Scientist: The target is a bacterial NUDIX domain-containing protein: MSGKSAANSAADTSWESDGPRTHRVAVGAYIFREGRVLLVKRMNPPYTFAPPGGRLNVGEDPETGLRREVREETGLEIELLGLAHYWYGSMDGAKPELLCMNFLAESAEEDVRLSDEHSASVWASRADIESGTIQTLDEKGYGYRPEDILLAFDLYLQRQGVAR

The starting binder is a nanobody, numbered sequentially: EVQLQASGGGFVQPGGSLRLSCAASGSPISRYSVGWFRQAPGKEREFVSAIYSYGGGKSYYADSVKGRFTISRDNSKNTVYLQMNSLRAEDTATYYCAPIGWGPGGGYYKYWGQGTQVTVSS

Structure prediction before any mutation:
């Protein structure tokens, strides 16, 4: 082990490395309460409304990281209901791409306490998303697709059994 | 999933007009925000115009094309159009259309499909 691994296996042993040699990962939550979803306005590009969330720390599992990010950004405690969808992309075209996993969630609490990373919040209805009243894409096309937010509404209702 | 195909390019004199089409299959175009992009030889791909899927179909334009180009959507034909008027030599490029926003295949589209060539020359 000692002699052969030292000379030529640094790249071959990436699974043993502590360094960030893989993709950046983020998590986000579609937090539902009383038929509405929480969206927060970003203070960094893209300057659009998005589900609360952020990047995972090294060694942090998605559920732990998501609860931490939501608490930090909104003050809310959430119940996680499962994965909604994912996306892969750059925040603004200049930053490296990341994988973002978006989860369905619920909150019993309505009062949001925003961190400095966000300038506003809204509990959006399905109609608010359909109307385009809430901007989720910027002028260059970065941000959350309205169709994915509407999908999250559909998935949430299916778990509640309302559509069946 | 939606598949988008750009067409309608051609050879045109300066000051002329062309209309490009972005035809959708596999899903209704009305469900997607769509962007037009262009790339000239030796240059980076650049944004041209976009139309939102919702919000009454709000439209956006690069400064270089404002007042000359008009983006529109015809849901009955499942197609987004780019009307290009007052064409100039610098508009010469391959034009692409694509859905915009963050998706599973990339936040930017890493596969653009076939474009349609627009050549403006005297």
């Amino acid at each position: 082990m000692s002699g052969k691994s030292a000379a030529n296996s640094a790249a071959d042993t990436s699974w043993e490395s502590d360094g960030p040699r893989t993709h950046r990962v983020a998590v986000g939550a579609y937090i539902f309460r009383e038929g509405r979803v929480l969206l927060v306005k970003r203070m960094n590009p893209p300057y659009t409304f998005a589900p609360p969330g952020g990047r995972l720390n090294v060694g942090e599992d998605p559920e732990t990281g998501l609860r931490r990010e939501v608490r930090e950004e909104t003050g809310l405690e959430i119940e996680l209901l499962g994965l909604a969808h994912y996306w892969y992309g750059s925040m603004d075209g200049a930053k490296p791409e990341l994988l973002c996993m978006n989860f369905l969630a619920e909150s019993a609490e309505e009062d949001v306490r925003l961190s400095d990373e966000h300038s506003a919040s809204v509990w959006a209805s399905r109609a608010d998303i359909e109307s385009g009243t809430i901007q989720t894409l910027d002028e260059k096309g970065y941000g959350y697709r309205p169709e994915d937010i509407l999908l999250a509404f559909d998935l949430y209702l299916q778990r509640q059994g309302v559509a069946r | 999933e939606v598949q988008l195909q750009a067409s309608g390019g051609g050879f045109v004199q300066p000051g002329g007009s062309l209309r490009l089409s972005c035809a959708a299959s596999g899903s209704p175009i009305s469900r997607y925000s769509v962007g037009w992009f262009r790339q000239a030889p030796g240059k980076e791909r650049e944004f041209v115009s976009a139309i939102y899927s919702y919000g009454g179909g709000k439209s956006y334009y690069a400064d270089s094309v404002k007042g000359r180009f008009t983006i529109s959507r015809d849901n009955s034909k499942n197609t987004v159009y780019l009307q290009m008027n007052s064409l100039r030599a610098e508009d010469t490029a391959t034009y692409y259309c694509a859905p915009i926003g963050w998706g599973p295949g990339g936040g930017y589209y890493k596969y653009w499909g076939q474009g349609t060539q627009v050549t403006v020359s005297s």

How does it sit?

Colleague: Mainly on CDR2 and CDR3. Binder W102 nestles among the target's P46, W87, M91 and Y142 to Y144, while its neighbors G101 and G103 form backbone hydrogen bonds with target G141 and Y88. In CDR2, Y52 rests on target L137, and Y54 on E130, P146 and L150. All structures and outcomes here come from computational predictions scored at the interface, not from measurement.

Scientist: What does G to R at position 103 do?

Colleague: It is predicted to boost binding and becomes the template. The backbone bond to target Y88 survives, and the arginine lies against target R145 despite their like charges. Binder Y52 also gains target G132 and a hydrogen bond to T136's backbone, so added contact may outweigh repulsion.

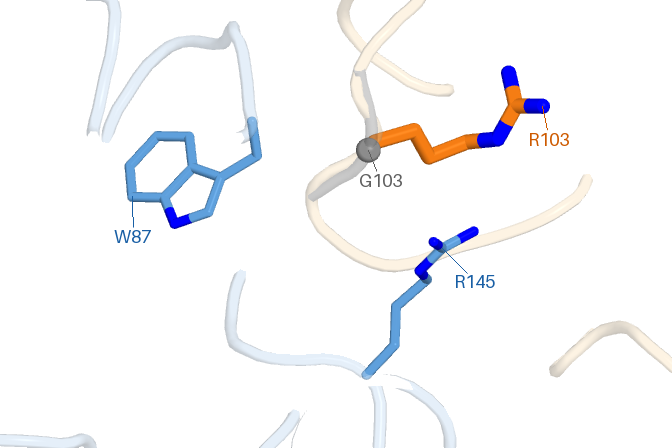
G to R at position 103 beside target W87 and R145, with the old side chain gray, the new orange and the target blue. Dashes in these pictures mark polar contacts in a single prediction; the description keeps to bonds found in a majority of the models.

Scientist: And Y to H at position 52?

Colleague: The score is about level, so the template stays. Tyrosine's contacts with target G132, T136, L137 and P146 shrink to a brush with L137. Binder Y60, in the framework, gains target E139, perhaps compensating.

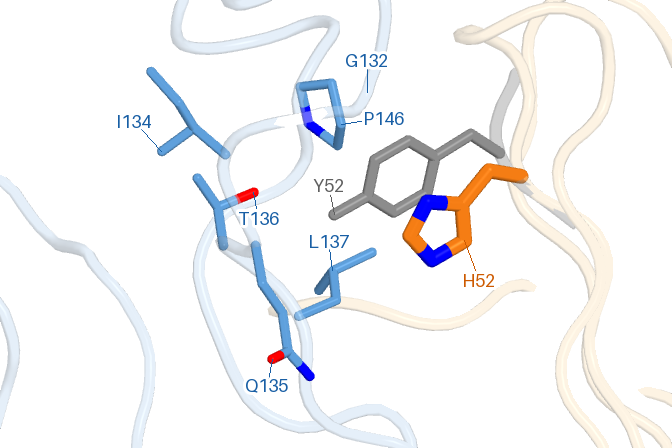
Y to H at position 52, near target T136, L137 and P146.

Scientist: What about R to S at position 31 and S to D at 33, in CDR1, with Y to E at 52?

Colleague: Far inferior by the score, with no reliable pose. The CDR1 residues only graze the target in the template, but both lie near its E147, so the added negative charge may be unwelcome.

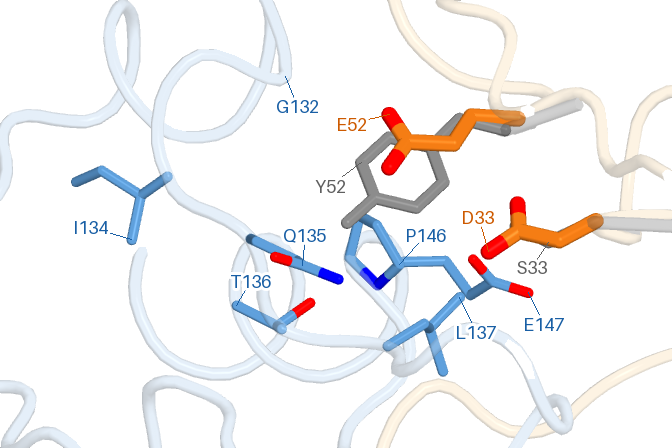
Y to E at position 52 and S to D at 33, overlaid on the earlier pose near target L137 and E147.

Scientist: Y to W at position 54 with R to Y at 103?

Colleague: That pair is predicted to diminish binding, and its placement is uncertain. Bulkier rings may fit poorly against target P146, E147 and L150, or beside R145, but neither edit is isolated.

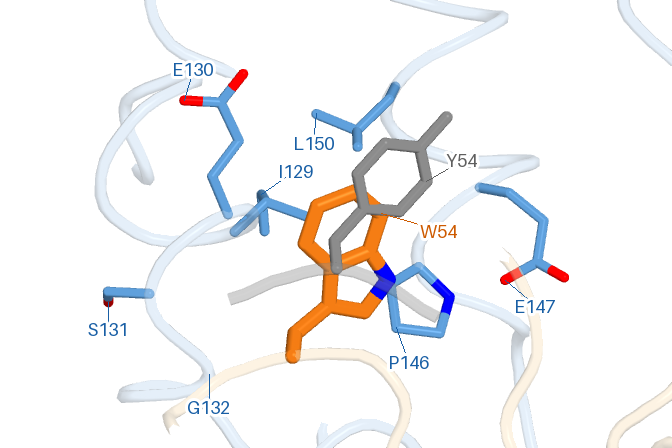
Y to W at position 54, near target P146, E147 and L150.

Scientist: Y to N at position 54?

Colleague: Predicted binding is essentially unchanged, and the template stands. Asparagine keeps target P146 and trades packing on E147 and L150 for a hydrogen bond to I129's backbone, while binder Y52 loses contacts. A large ring seems dispensable at 54.

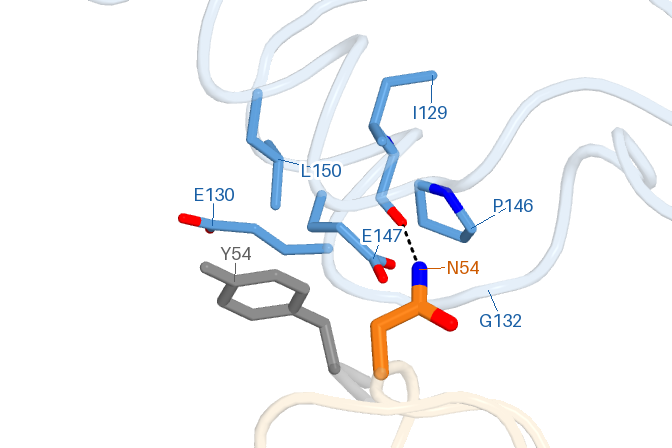
Y to N at position 54, near target I129 and P146.

Scientist: Y to F at position 52, G to N at 55 and, in CDR3, G to M at 106?

Colleague: Together they are far inferior by the score, and no convincing complex emerges. Phenylalanine lacks the hydroxyl for bonding to target T136, and a side chain at 55 could disturb glycine's backbone bond to target E130. Binder G106 only skims target Y88.

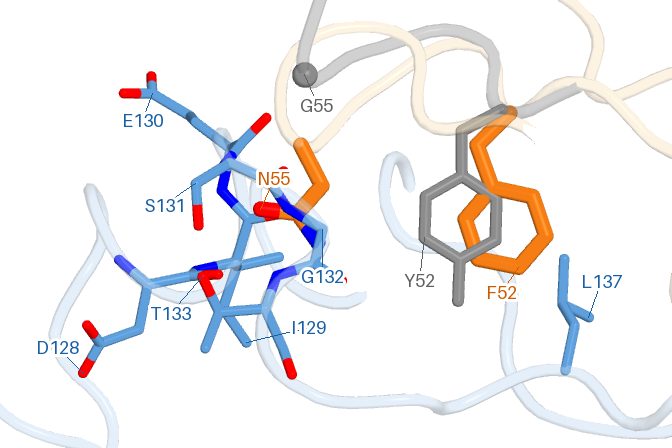
Y to F at position 52 and G to N at 55, overlaid on the earlier pose near target E130 and L137.

Scientist: Y to F at position 54, G to K at 101 and P to L at 104?

Colleague: Predicted binding diminishes sharply, leaving no trustworthy pose. In the template, binder G101 bonds to target G141 and P104 rests on target Y86. Larger side chains on either side of W102 could dislodge the loop.

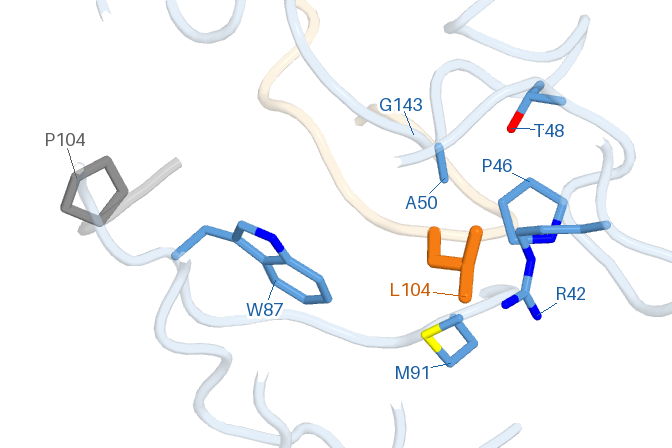
P to L at position 104, overlaid on the earlier pose with target P46, W87 and M91.

Scientist: Y to H at position 54, G to T at 55 and G to S at 101?

Colleague: Far inferior by the score, again without a settled pose. Both glycines make backbone bonds, to target E130 and G141, and may need their unusual flexibility to do so.

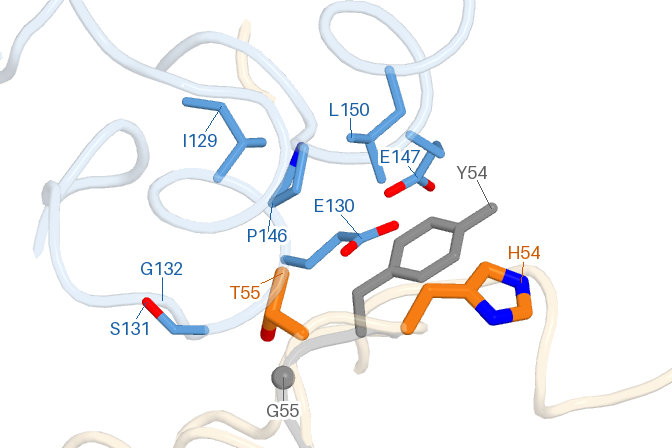
Y to H at position 54 and G to T at 55, overlaid on the earlier pose near target E130 and P146.

Scientist: Y to M at position 52 and, in CDR3, Y to V at 108 and K to Y at 110?

Colleague: This round is predicted to diminish binding greatly, and the docking is unresolved. The edits remove side chains that hydrogen-bond to the backbones of target T136 and K140, plus lysine's salt bridge with target E97. Any of these losses could matter.

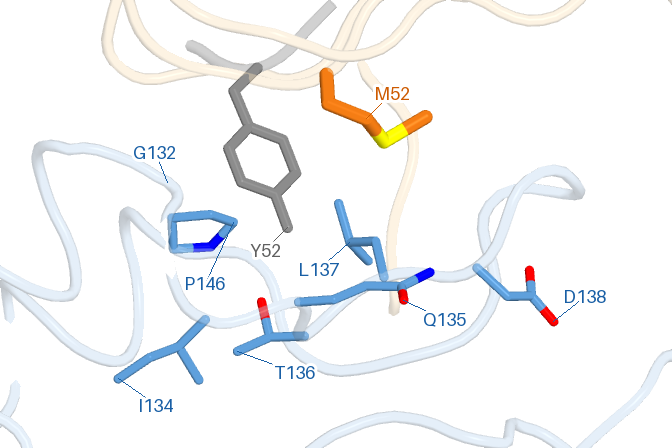
Y to M at position 52, near target T136 and L137.

Scientist: Y to E at position 52, I to P at 100 and Y to R at 109?

Colleague: By the score they are far inferior, with no dependable pose. The original residues cover target L137, G141 and Y142, a surface that probably suits charged side chains poorly. Proline may also distort CDR3.

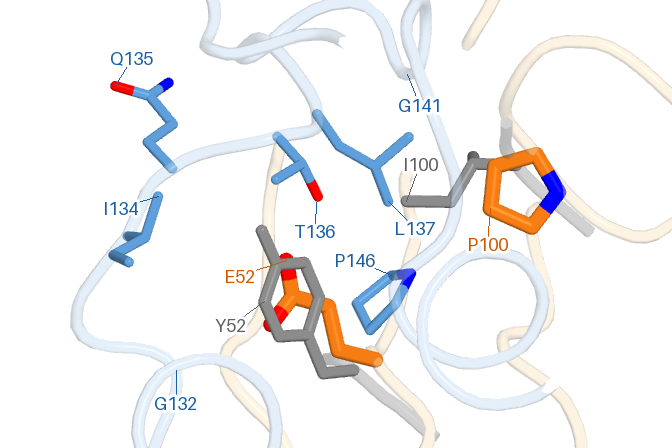
Y to E at position 52 and I to P at 100, near target L137 and G141.

Scientist: Y to H at position 52, Y to N at 54 and Y to F at 108?

Colleague: The combination is predicted to boost binding greatly and becomes the template. Histidine now sits on target L137 and bonds to D138's backbone, while asparagine bonds to I129's. Phenylalanine gives up the bond to target K140 but covers both G141 and Y142. The first two edits are each neutral alone and the third is never isolated, so the gain could reflect F108 or cooperation.

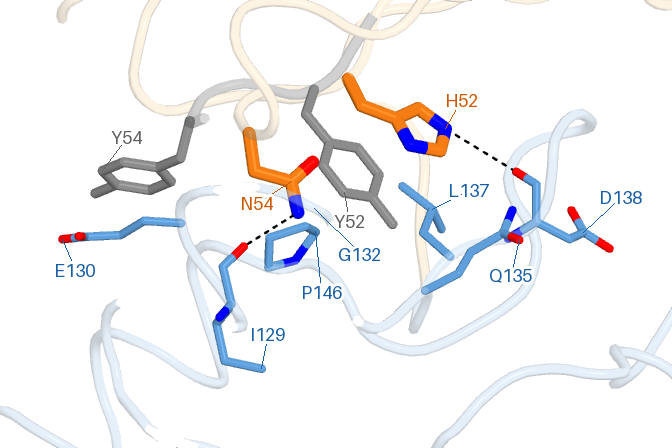
Y to H at position 52 and Y to N at 54, near target I129, L137 and D138.

Scientist: P to G at position 104?

Colleague: Superior by the score, and carried forward. Proline leans on target Y86, whereas glycine hardly reaches Y86 to Y88, so contacts don't explain the gain. Perhaps the freer backbone lets CDR3 settle.

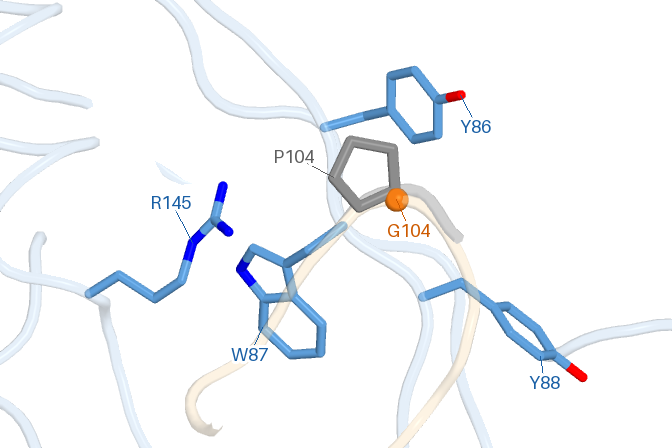
P to G at position 104, beside target Y86, W87 and Y88.

Scientist: S to E at position 53, in CDR2, with G to K at 104?

Colleague: Predicted binding diminishes steeply, and no firm pose remains. Serine hydrogen-bonds to target E147, which glutamate would likely repel, though lysine beside the target's Y86 strand could also contribute.

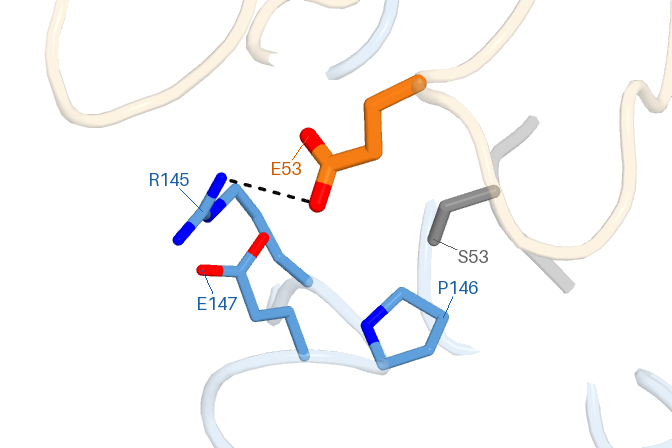
S to E at position 53, near target R145, P146 and E147.

Scientist: N to G at position 54 with Y to F at 109?

Colleague: The pair is far inferior by the score. Glycine loses the bond to target I129. Tyrosine bonds to target S90's backbone and contacts G89, G93, E97 and Y142, whereas phenylalanine holds no lasting contact. Binder G55 and F108 also let go, suggesting that both loops slip.

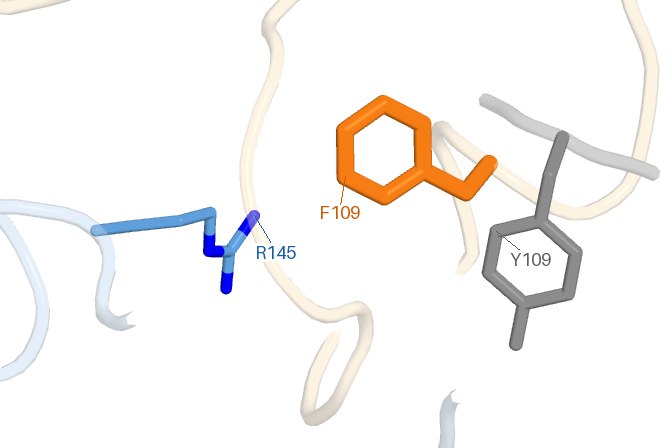
Y to F at position 109 with target R145, the old binder overlaid on the new pose.

Scientist: K to L at position 58, in CDR2, G to F at 101 and G to E at 104?

Colleague: They are predicted to diminish binding severely, with no credible placement. Leucine cannot replace lysine's hydrogen bond to target G132's backbone, and phenylalanine may crowd target G141.

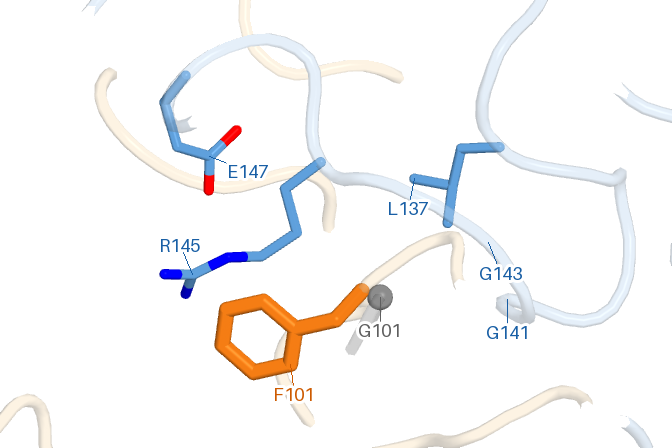
G to F at position 101, overlaid on the earlier pose near target G141 and G143.

Scientist: I to T at position 100?

Colleague: Far inferior by the score. Isoleucine spans target L137 and G141, but the smaller, polar threonine keeps only G141. Binder F108 and Y109 lose contacts too, suggesting that this hydrophobic side chain braces CDR3.

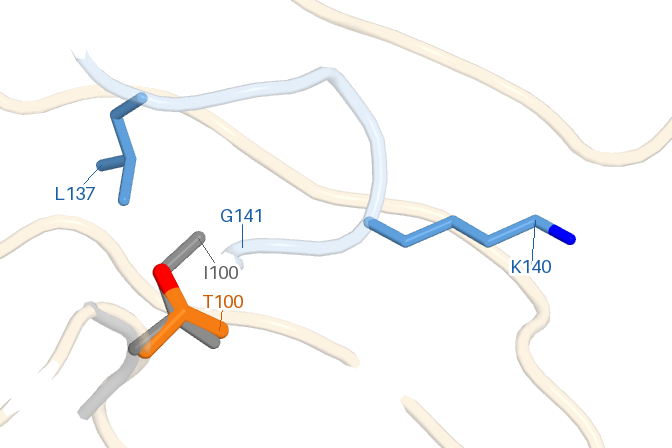
I to T at position 100, near target L137 and G141.

Scientist: Y to N at position 32, in CDR1, with G to N at 107, in CDR3?

Colleague: The result is superior by the score and becomes the template. Position 32 remains marginal near target E147. Position 107, previously without steady contact, hydrogen-bonds to target Y88's backbone, although binder W102 loses its bond to target R145. The new bond plausibly helps, but the edits come together.

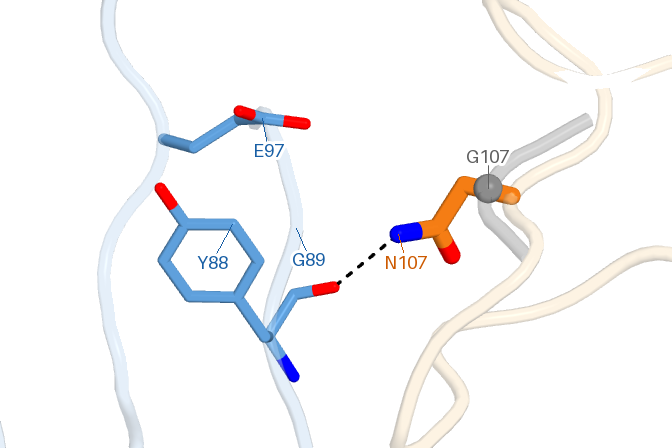
G to N at position 107, near target Y88, G89 and E97.

Scientist: G to M at position 101?

Colleague: That alone is predicted to diminish binding drastically, leaving no reliable pose. Every variant replacing this glycine fares similarly, suggesting that its backbone pairing with target G141 leaves little room for a side chain.

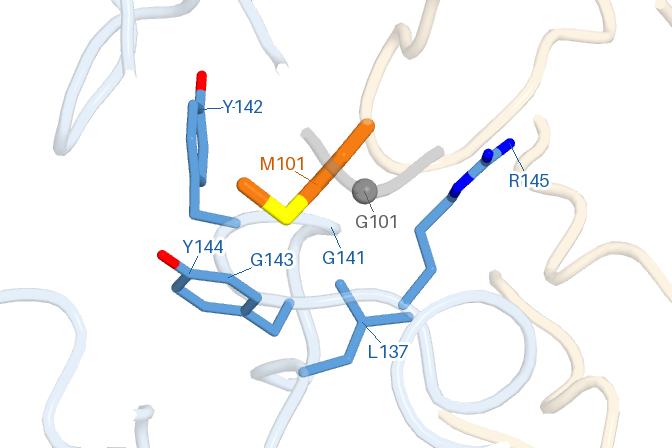
G to M at position 101, overlaid on the earlier pose near target G141 and G143.

Scientist: Which design is best overall?

Colleague: The template carrying N32, H52, N54, R103, G104, N107 and F108. It is far superior to the start by the score, with a confidently predicted interface: EVQLQASGGGFVQPGGSLRLSCAASGSPISRNSVGWFRQAPGKEREFVSAIHSNGGGKSYYADSVKGRFTISRDNSKNTVYLQMNSLRAEDTATYYCAPIGWRGGGNFYKYWGQGTQVTVSS

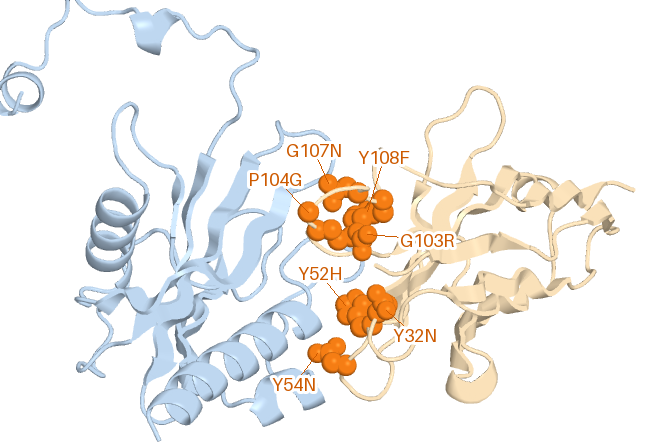
The final complex, target pale blue and binder pale orange, with changed side chains as orange spheres.

Scientist: So what does this target want?

Colleague: The predictions favor a CDR3 with hydrophobic I100 on target L137, glycine at 101, and W102 lodged among target W87, M91 and Y144. Around that core, they favor R103 and N107 bonding to target Y88's backbone, flexible G104, aromatic F108 and Y109 on target Y142, and K110 pairing with target E97. In CDR2, they favor polar H52, N54 and K58 reaching the target's backbone, with G55 bonding to target E130 and S53 to E147.

They argue against a side chain at 101 or a small polar one at 100. More tentatively, since those edits come in groups, they disfavor acids near target E147, replacing G55 and removing Y109's hydroxyl.